# Tuning an antibody against a Vulcanisaeta ACT domain protein

The antibody Fv studied here covers a surface of helices, strands and a C-terminal tail on an amino acid-binding ACT domain protein from Vulcanisaeta. All structures and outcomes are computed from modelled interfaces rather than measured.

Target sequence: MSTGANFLRMIEDMQRLFTKLYDLAMTIQGGVFIIHVAIPNEPGTLGRVLTTIEAATGLNLLLAYAYGWPGEAIGYALLVYPAGNSDEMGKKLVEASKSAGAIILGAYKIENKML

Starting design: VH: EVQLVESGGGLVQPGGSLRLSCAASGFNFSFQTMNWVRQAPGKGLEWVGEILSIFADYTTHYAESVKGRFTISRDDSKNSLYLQMNSLKTEDTAVYYCARTQFFKDMSDNDEKDKNPWGQGTTVTVSS VL: DIVMTQTPLSLSVTPGQPASISCKSSQSLQNAQGNTDLNWVLQKPGQSPQRLIYEVSNRASGVPDRFSGSGSGTDFTLKISRVEAEDVGVYYCMQDLARLTFGQGTKLEIK

Numbering is sequential along each chain. Binder residues carry VH or VL, and all others belong to the target. Each variant is compared with the parent sequence, the best design so far.

## 1. VH Lys105Tyr

What does tyrosine do at this CDR-H3 position?

Result: The variant ranks lower. VH Lys105 forms a salt bridge with Asp87 and a backbone hydrogen bond with Lys109. Tyrosine has no reliable modelled placement, and the lost charge pair is a plausible cause.

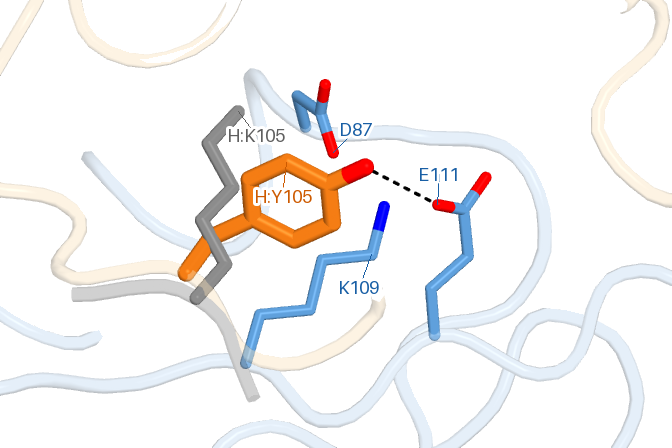
VH Lys105Tyr, old side chain gray and new orange, with target Asp87, Lys109 and Glu111 in blue. Dashes in these pictures mark polar contacts in a single prediction; only those that persist from model to model count as bonds in the text.

## 2. VH Phe104Leu and Met107Leu

How do two leucines fare in CDR-H3?

Result: Predicted affinity increases greatly, and this becomes the parent sequence. VH Leu104 keeps Tyr108 but loses Ile110. VH Leu107 loses Lys109 but retains Phe33, Tyr108 and its packing and backbone bond with Ala107. Meanwhile, VH Phe31 shifts from Phe18 to Tyr108. The leucines may fit the strand better, but neither can be credited alone.

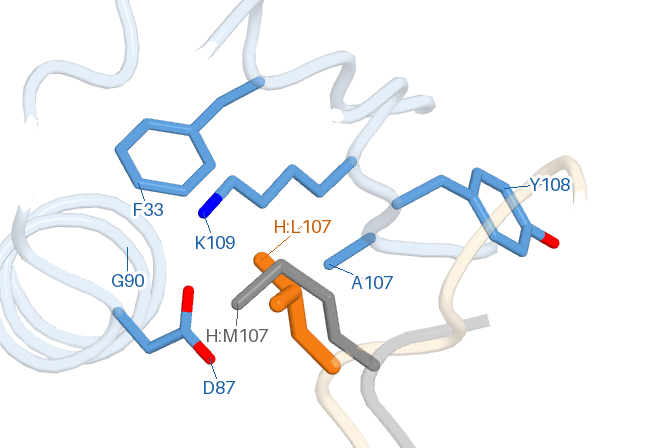
VH Met107Leu with target Phe33, Ala107, Tyr108 and Lys109.

## 3. VH Phe55Tyr

What follows from adding a hydroxyl in CDR-H2?

Result: The variant scores far below the parent sequence. VH Phe55 rests against Phe18, whereas tyrosine cannot be placed confidently. This hydrophobic patch may accommodate a hydroxyl poorly.

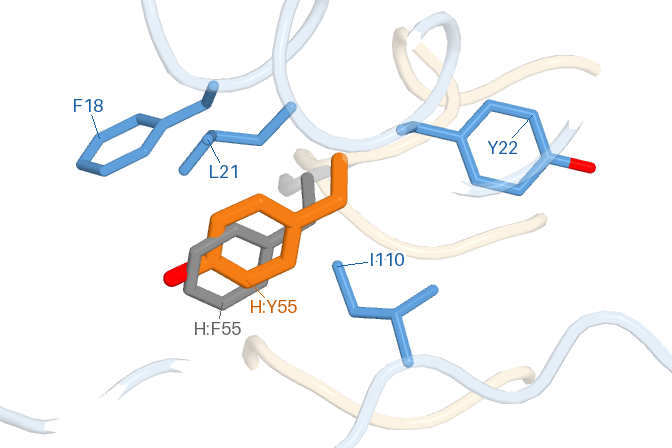
VH Phe55Tyr laid onto the earlier design's pose, with target Phe18, Leu21 and Tyr22.

## 4. VH Ala56Met and Lys105Met

What happens with methionine at both positions?

Result: By the model, binding is much less likely. VH Ala56 touches Tyr22 and VH Lys105 pairs with Asp87, but the methionines' positions are uncertain. Crowding, lost charge or both could be responsible.

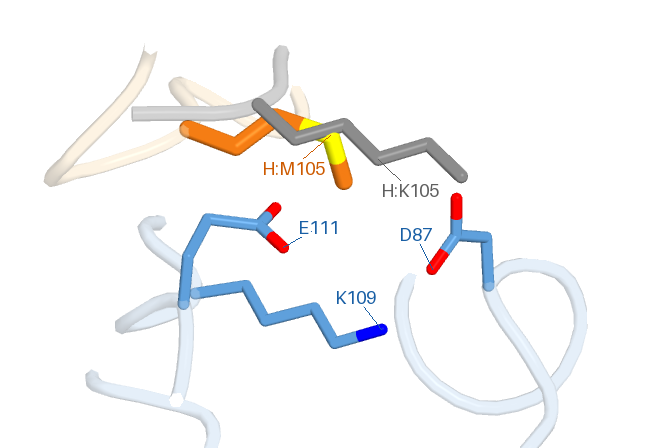
VH Lys105Met with target Asp87, Lys109 and Glu111.

## 5. VH Lys105Glu

What does reversing this charge do?

Result: Predicted affinity decreases sharply. No dependable pose emerges, plausibly because glutamate would repel Asp87, which lysine attracts.

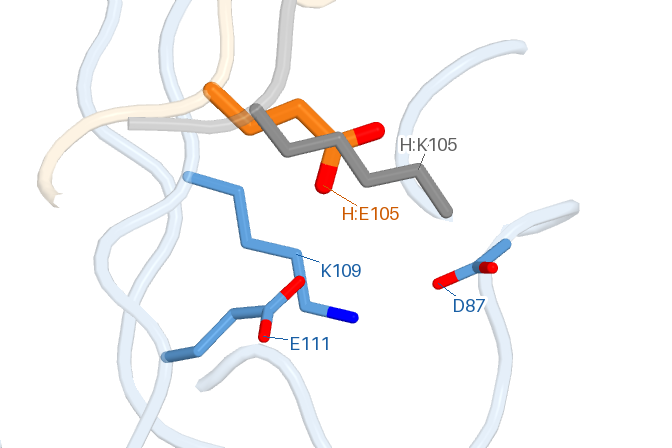
VH Lys105Glu with target Asp87, Lys109 and Glu111.

## 6. VL Gln33Ala

How does a shorter side chain fare in CDR-L1?

Result: It ranks far lower. VL Gln33 lies against Gly30 and Glu111 and hydrogen-bonds to the Asn112 backbone. Alanine leaves the pose unresolved, perhaps for lack of the amide.

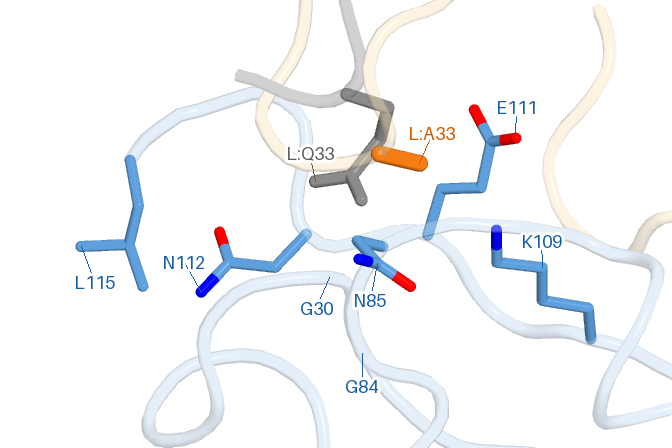
VL Gln33Ala with target Gly30, Glu111 and Asn112.

## 7. VH Leu104Phe and Lys105Phe

What is the effect of adjacent phenylalanines?

Result: The pair is predicted to be very damaging. The original residues engage Tyr108, Asp87 and Lys109, while neither ring is placed reliably. Losing the salt bridge is again a likely factor, though the edits are not separated.

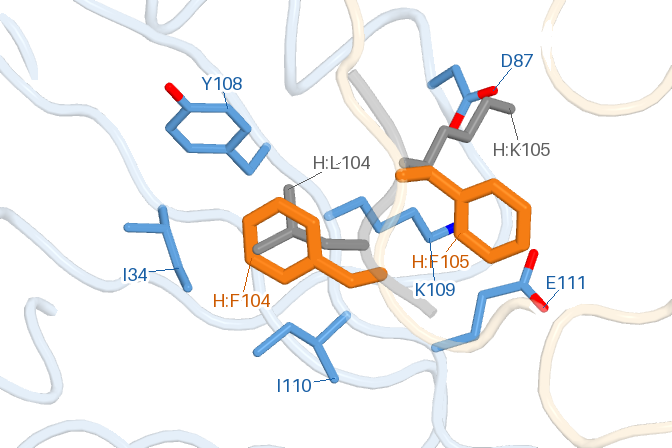
VH Leu104Phe and Lys105Phe with target Asp87, Tyr108 and Lys109.

## 8. VL Ala32Ile

What does a branched side chain do beside the target's tail?

Result: The variant ranks much lower. VL Ala32 makes a backbone hydrogen bond with Lys113 and nestles against Met114 and Leu115. Isoleucine yields no trustworthy pose, suggesting limited room.

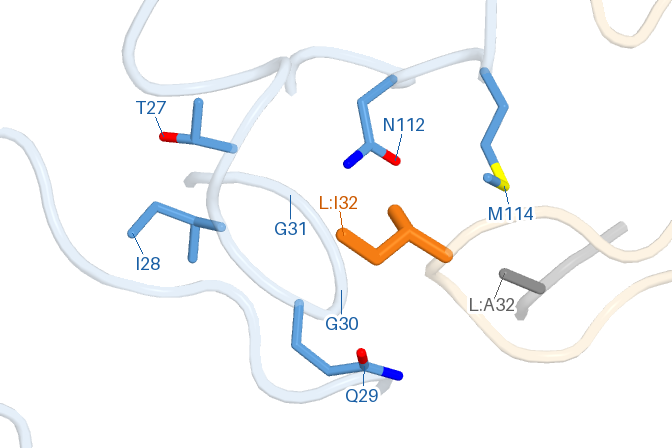
VL Ala32Ile with target Gly30, Asn112 and Met114.

## 9. VH Gln102Ser

How does serine compare with glutamine here?

Result: It scores far below the parent sequence. VH Gln102 only grazes Glu111, and serine makes no consistent target contact. The contacts do not explain so large a drop.

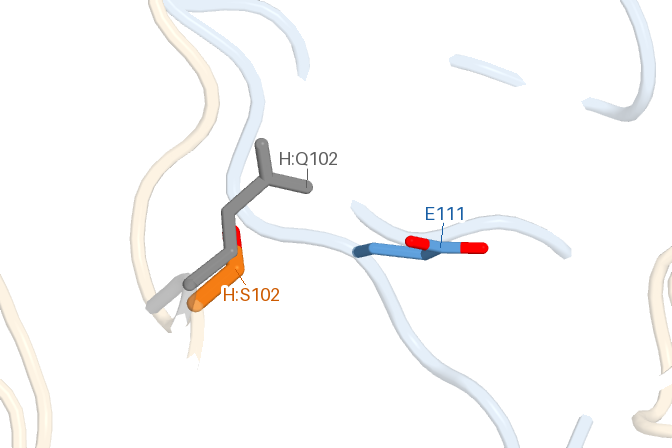
VH Gln102Ser with target Glu111.

## 10. VH Phe103Arg

What happens when a charge replaces this ring?

Result: Predicted affinity decreases steeply. VH Phe103 leans on Tyr22, while arginine finds no clear placement. The site probably prefers a nonpolar partner.

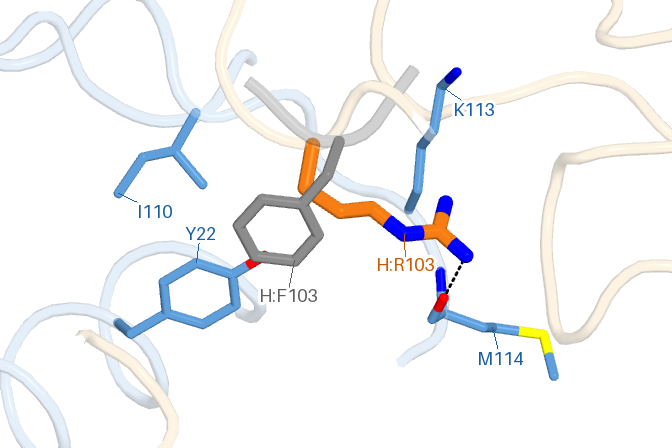
VH Phe103Arg with target Tyr22, Ile110 and Lys113.

## 11. VH Ser108Leu

How does leucine fare further along CDR-H3?

Result: The variant ranks higher and becomes the parent sequence. Serine just brushes Ala107, whereas leucine settles against Val94, Gly106 and Ala107, probably burying more hydrophobic surface. VL Ala32 also regains packing against Lys113.

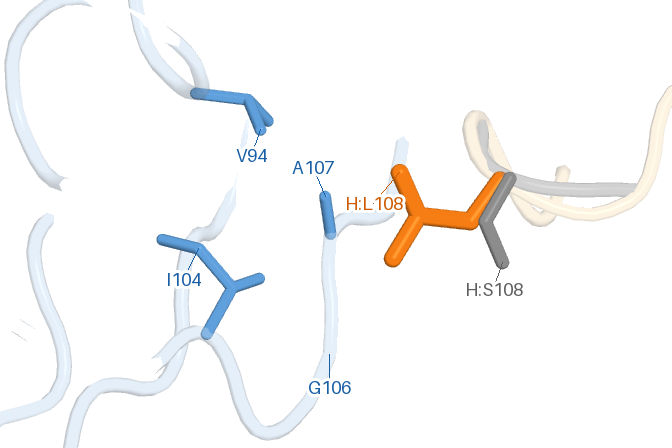
VH Ser108Leu with target Val94, Gly106 and Ala107.

## 12. VH Asp57Gln and VL Ala32Tyr

What do an amide and a ring do together?

Result: The variant is less likely to bind, by the model. VH Gln57 trades a salt bridge with Arg16 for a hydrogen bond to Thr19. VL Tyr32 reaches Gly30 and Asn112 but loses the Lys113 backbone bond, and VL Gln33 loses its bond to Asn112. Either edit could account for the decline.

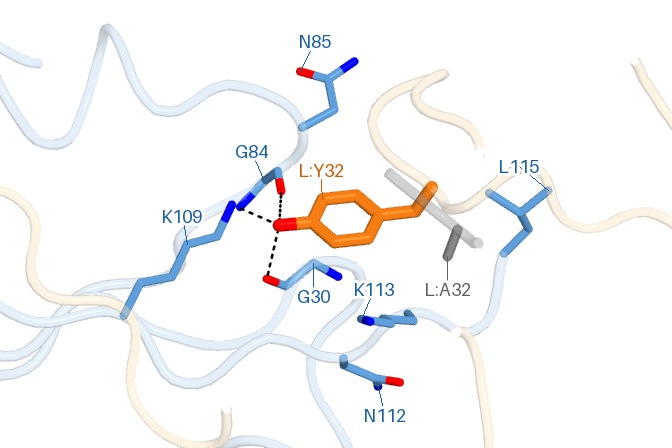
VL Ala32Tyr with target Gly30, Asn112, Lys113 and Leu115.

## 13. VH Phe31Leu

What does leucine do in CDR-H1?

Result: The edit is predicted to be tolerated, ranking about the same, and is not carried forward. Both side chains contact Tyr108, so the ring appears dispensable.

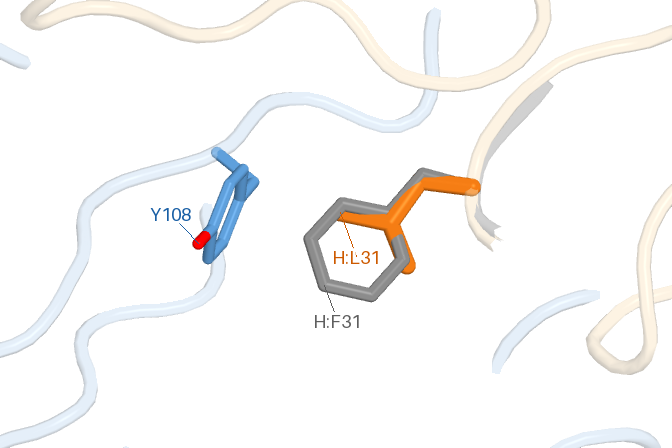
VH Phe31Leu with target Tyr108.

## 14. VL Gln33Ala and Leu97Ile

How do these CDR-L1 and CDR-L3 edits combine?

Result: The variant scores below the parent sequence. VL Ala33 still touches Gly30 and Glu111 but lacks the Asn112 hydrogen bond. VL Ile97 only skims Lys113, which leucine packs against, and VL Asp37 sits near the like-charged Glu111. Each change may contribute.

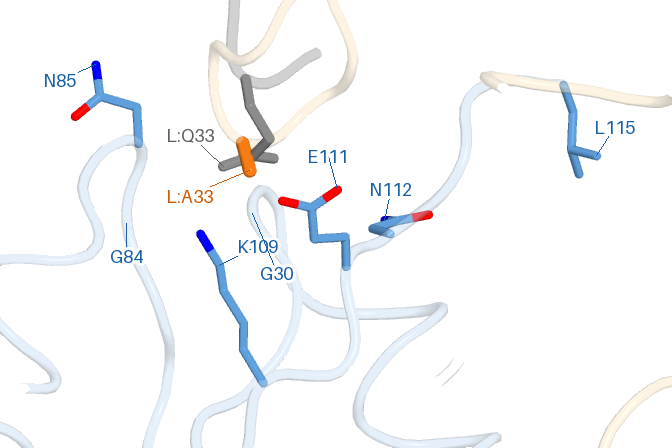
VL Gln33Ala with target Gly30, Glu111 and Asn112.

## 15. VH Phe31Leu and Phe55Met

What happens when both rings become flexible nonpolar chains?

Result: Predicted affinity is about unchanged, and the parent sequence stays. VH Leu31 keeps Tyr108. VH Met55 leaves Phe18 for Leu21, with backbone bonds to Leu21 and Tyr22 that may compensate.

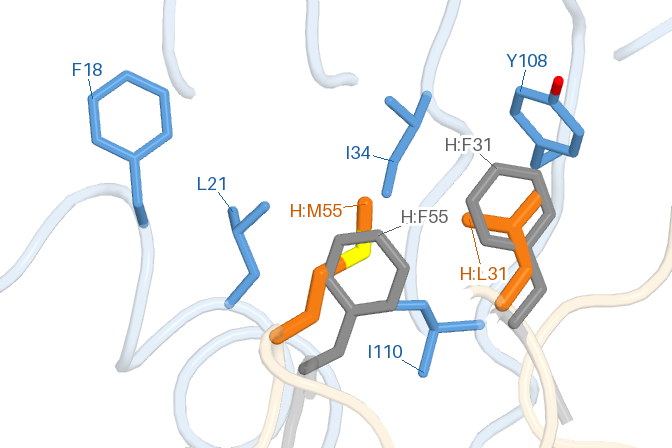
VH Phe31Leu and Phe55Met with target Phe18, Leu21 and Tyr108.

## 16. VH Phe103Leu

How does leucine compare with phenylalanine here?

Result: The edit is predicted to be advantageous and is carried forward. Leucine keeps the Tyr22 contact. VH Leu52 now touches Tyr22, VH Phe55 bonds to its backbone, and VL Gln33 bonds to the Leu115 backbone, although VH Ile54 loses Phe18. The smaller side chain may let neighbouring loops settle better.

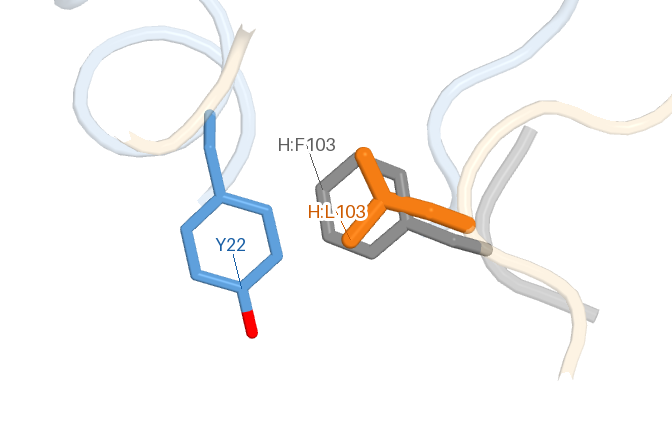
VH Phe103Leu with target Tyr22.

## 17. VH Phe31Gly and Leu104Ile

What follows from removing one side chain and reshaping another?

Result: The variant ranks far lower. VH Ile104 contacts Tyr108 and Ile110, as leucine does in the parent sequence, but VH Gly31 loses Tyr108, and VH Leu52 loses Tyr22. Lost packing or glycine's flexibility may matter, though neither edit is tested alone.

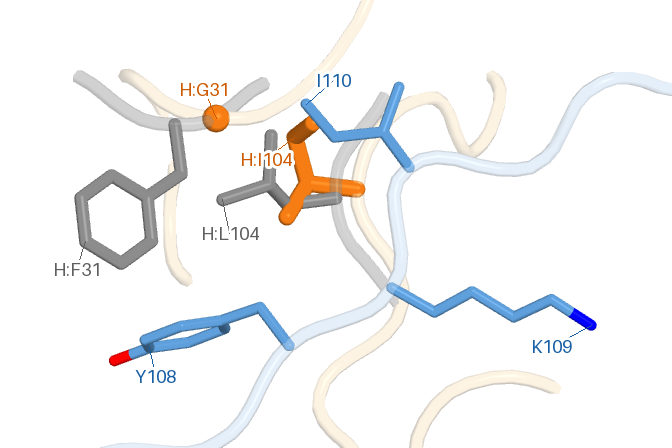
VH Phe31Gly and Leu104Ile with target Tyr108, Lys109 and Ile110.

## What the target wants from a binder

The best design is variant 16, which ranks far above the start and has a confidently predicted interface. It carries VH Phe103Leu, Phe104Leu, Met107Leu and Ser108Leu.

Final design: VH: EVQLVESGGGLVQPGGSLRLSCAASGFNFSFQTMNWVRQAPGKGLEWVGEILSIFADYTTHYAESVKGRFTISRDDSKNSLYLQMNSLKTEDTAVYYCARTQLLKDLLDNDEKDKNPWGQGTTVTVSS VL: DIVMTQTPLSLSVTPGQPASISCKSSQSLQNAQGNTDLNWVLQKPGQSPQRLIYEVSNRASGVPDRFSGSGSGTDFTLKISRVEAEDVGVYYCMQDLARLTFGQGTKLEIK

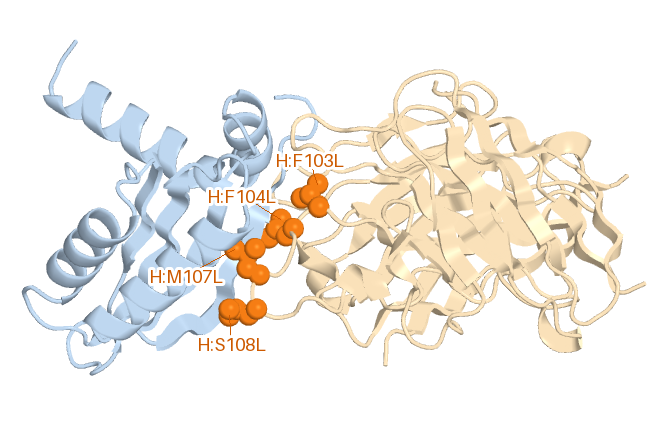
The final complex, target pale blue and binder pale orange, with side chains that differ from the start as orange spheres.

The predictions favor a leucine-rich CDR-H3: VH Leu103 against Tyr22, VH Leu104 against Tyr108 and Ile110, VH Leu107 against Phe33 and Ala107, and VH Leu108 against Val94. They also favor a positive charge opposite Asp87, since every variant replacing VH Lys105 ranks lower. Nonpolar side chains suit VH positions 31 and 55, and need not be aromatic.

At the target's tail, the predictions favor a small VL Ala32 and a hydrogen-bonding VL Gln33, with VL Asp37 and VL Leu97 holding Lys113. They disfavor bulk at VL position 32, tyrosine at VH position 55, arginine at VH position 103 and, for reasons the contacts leave open, serine in place of VH Gln102.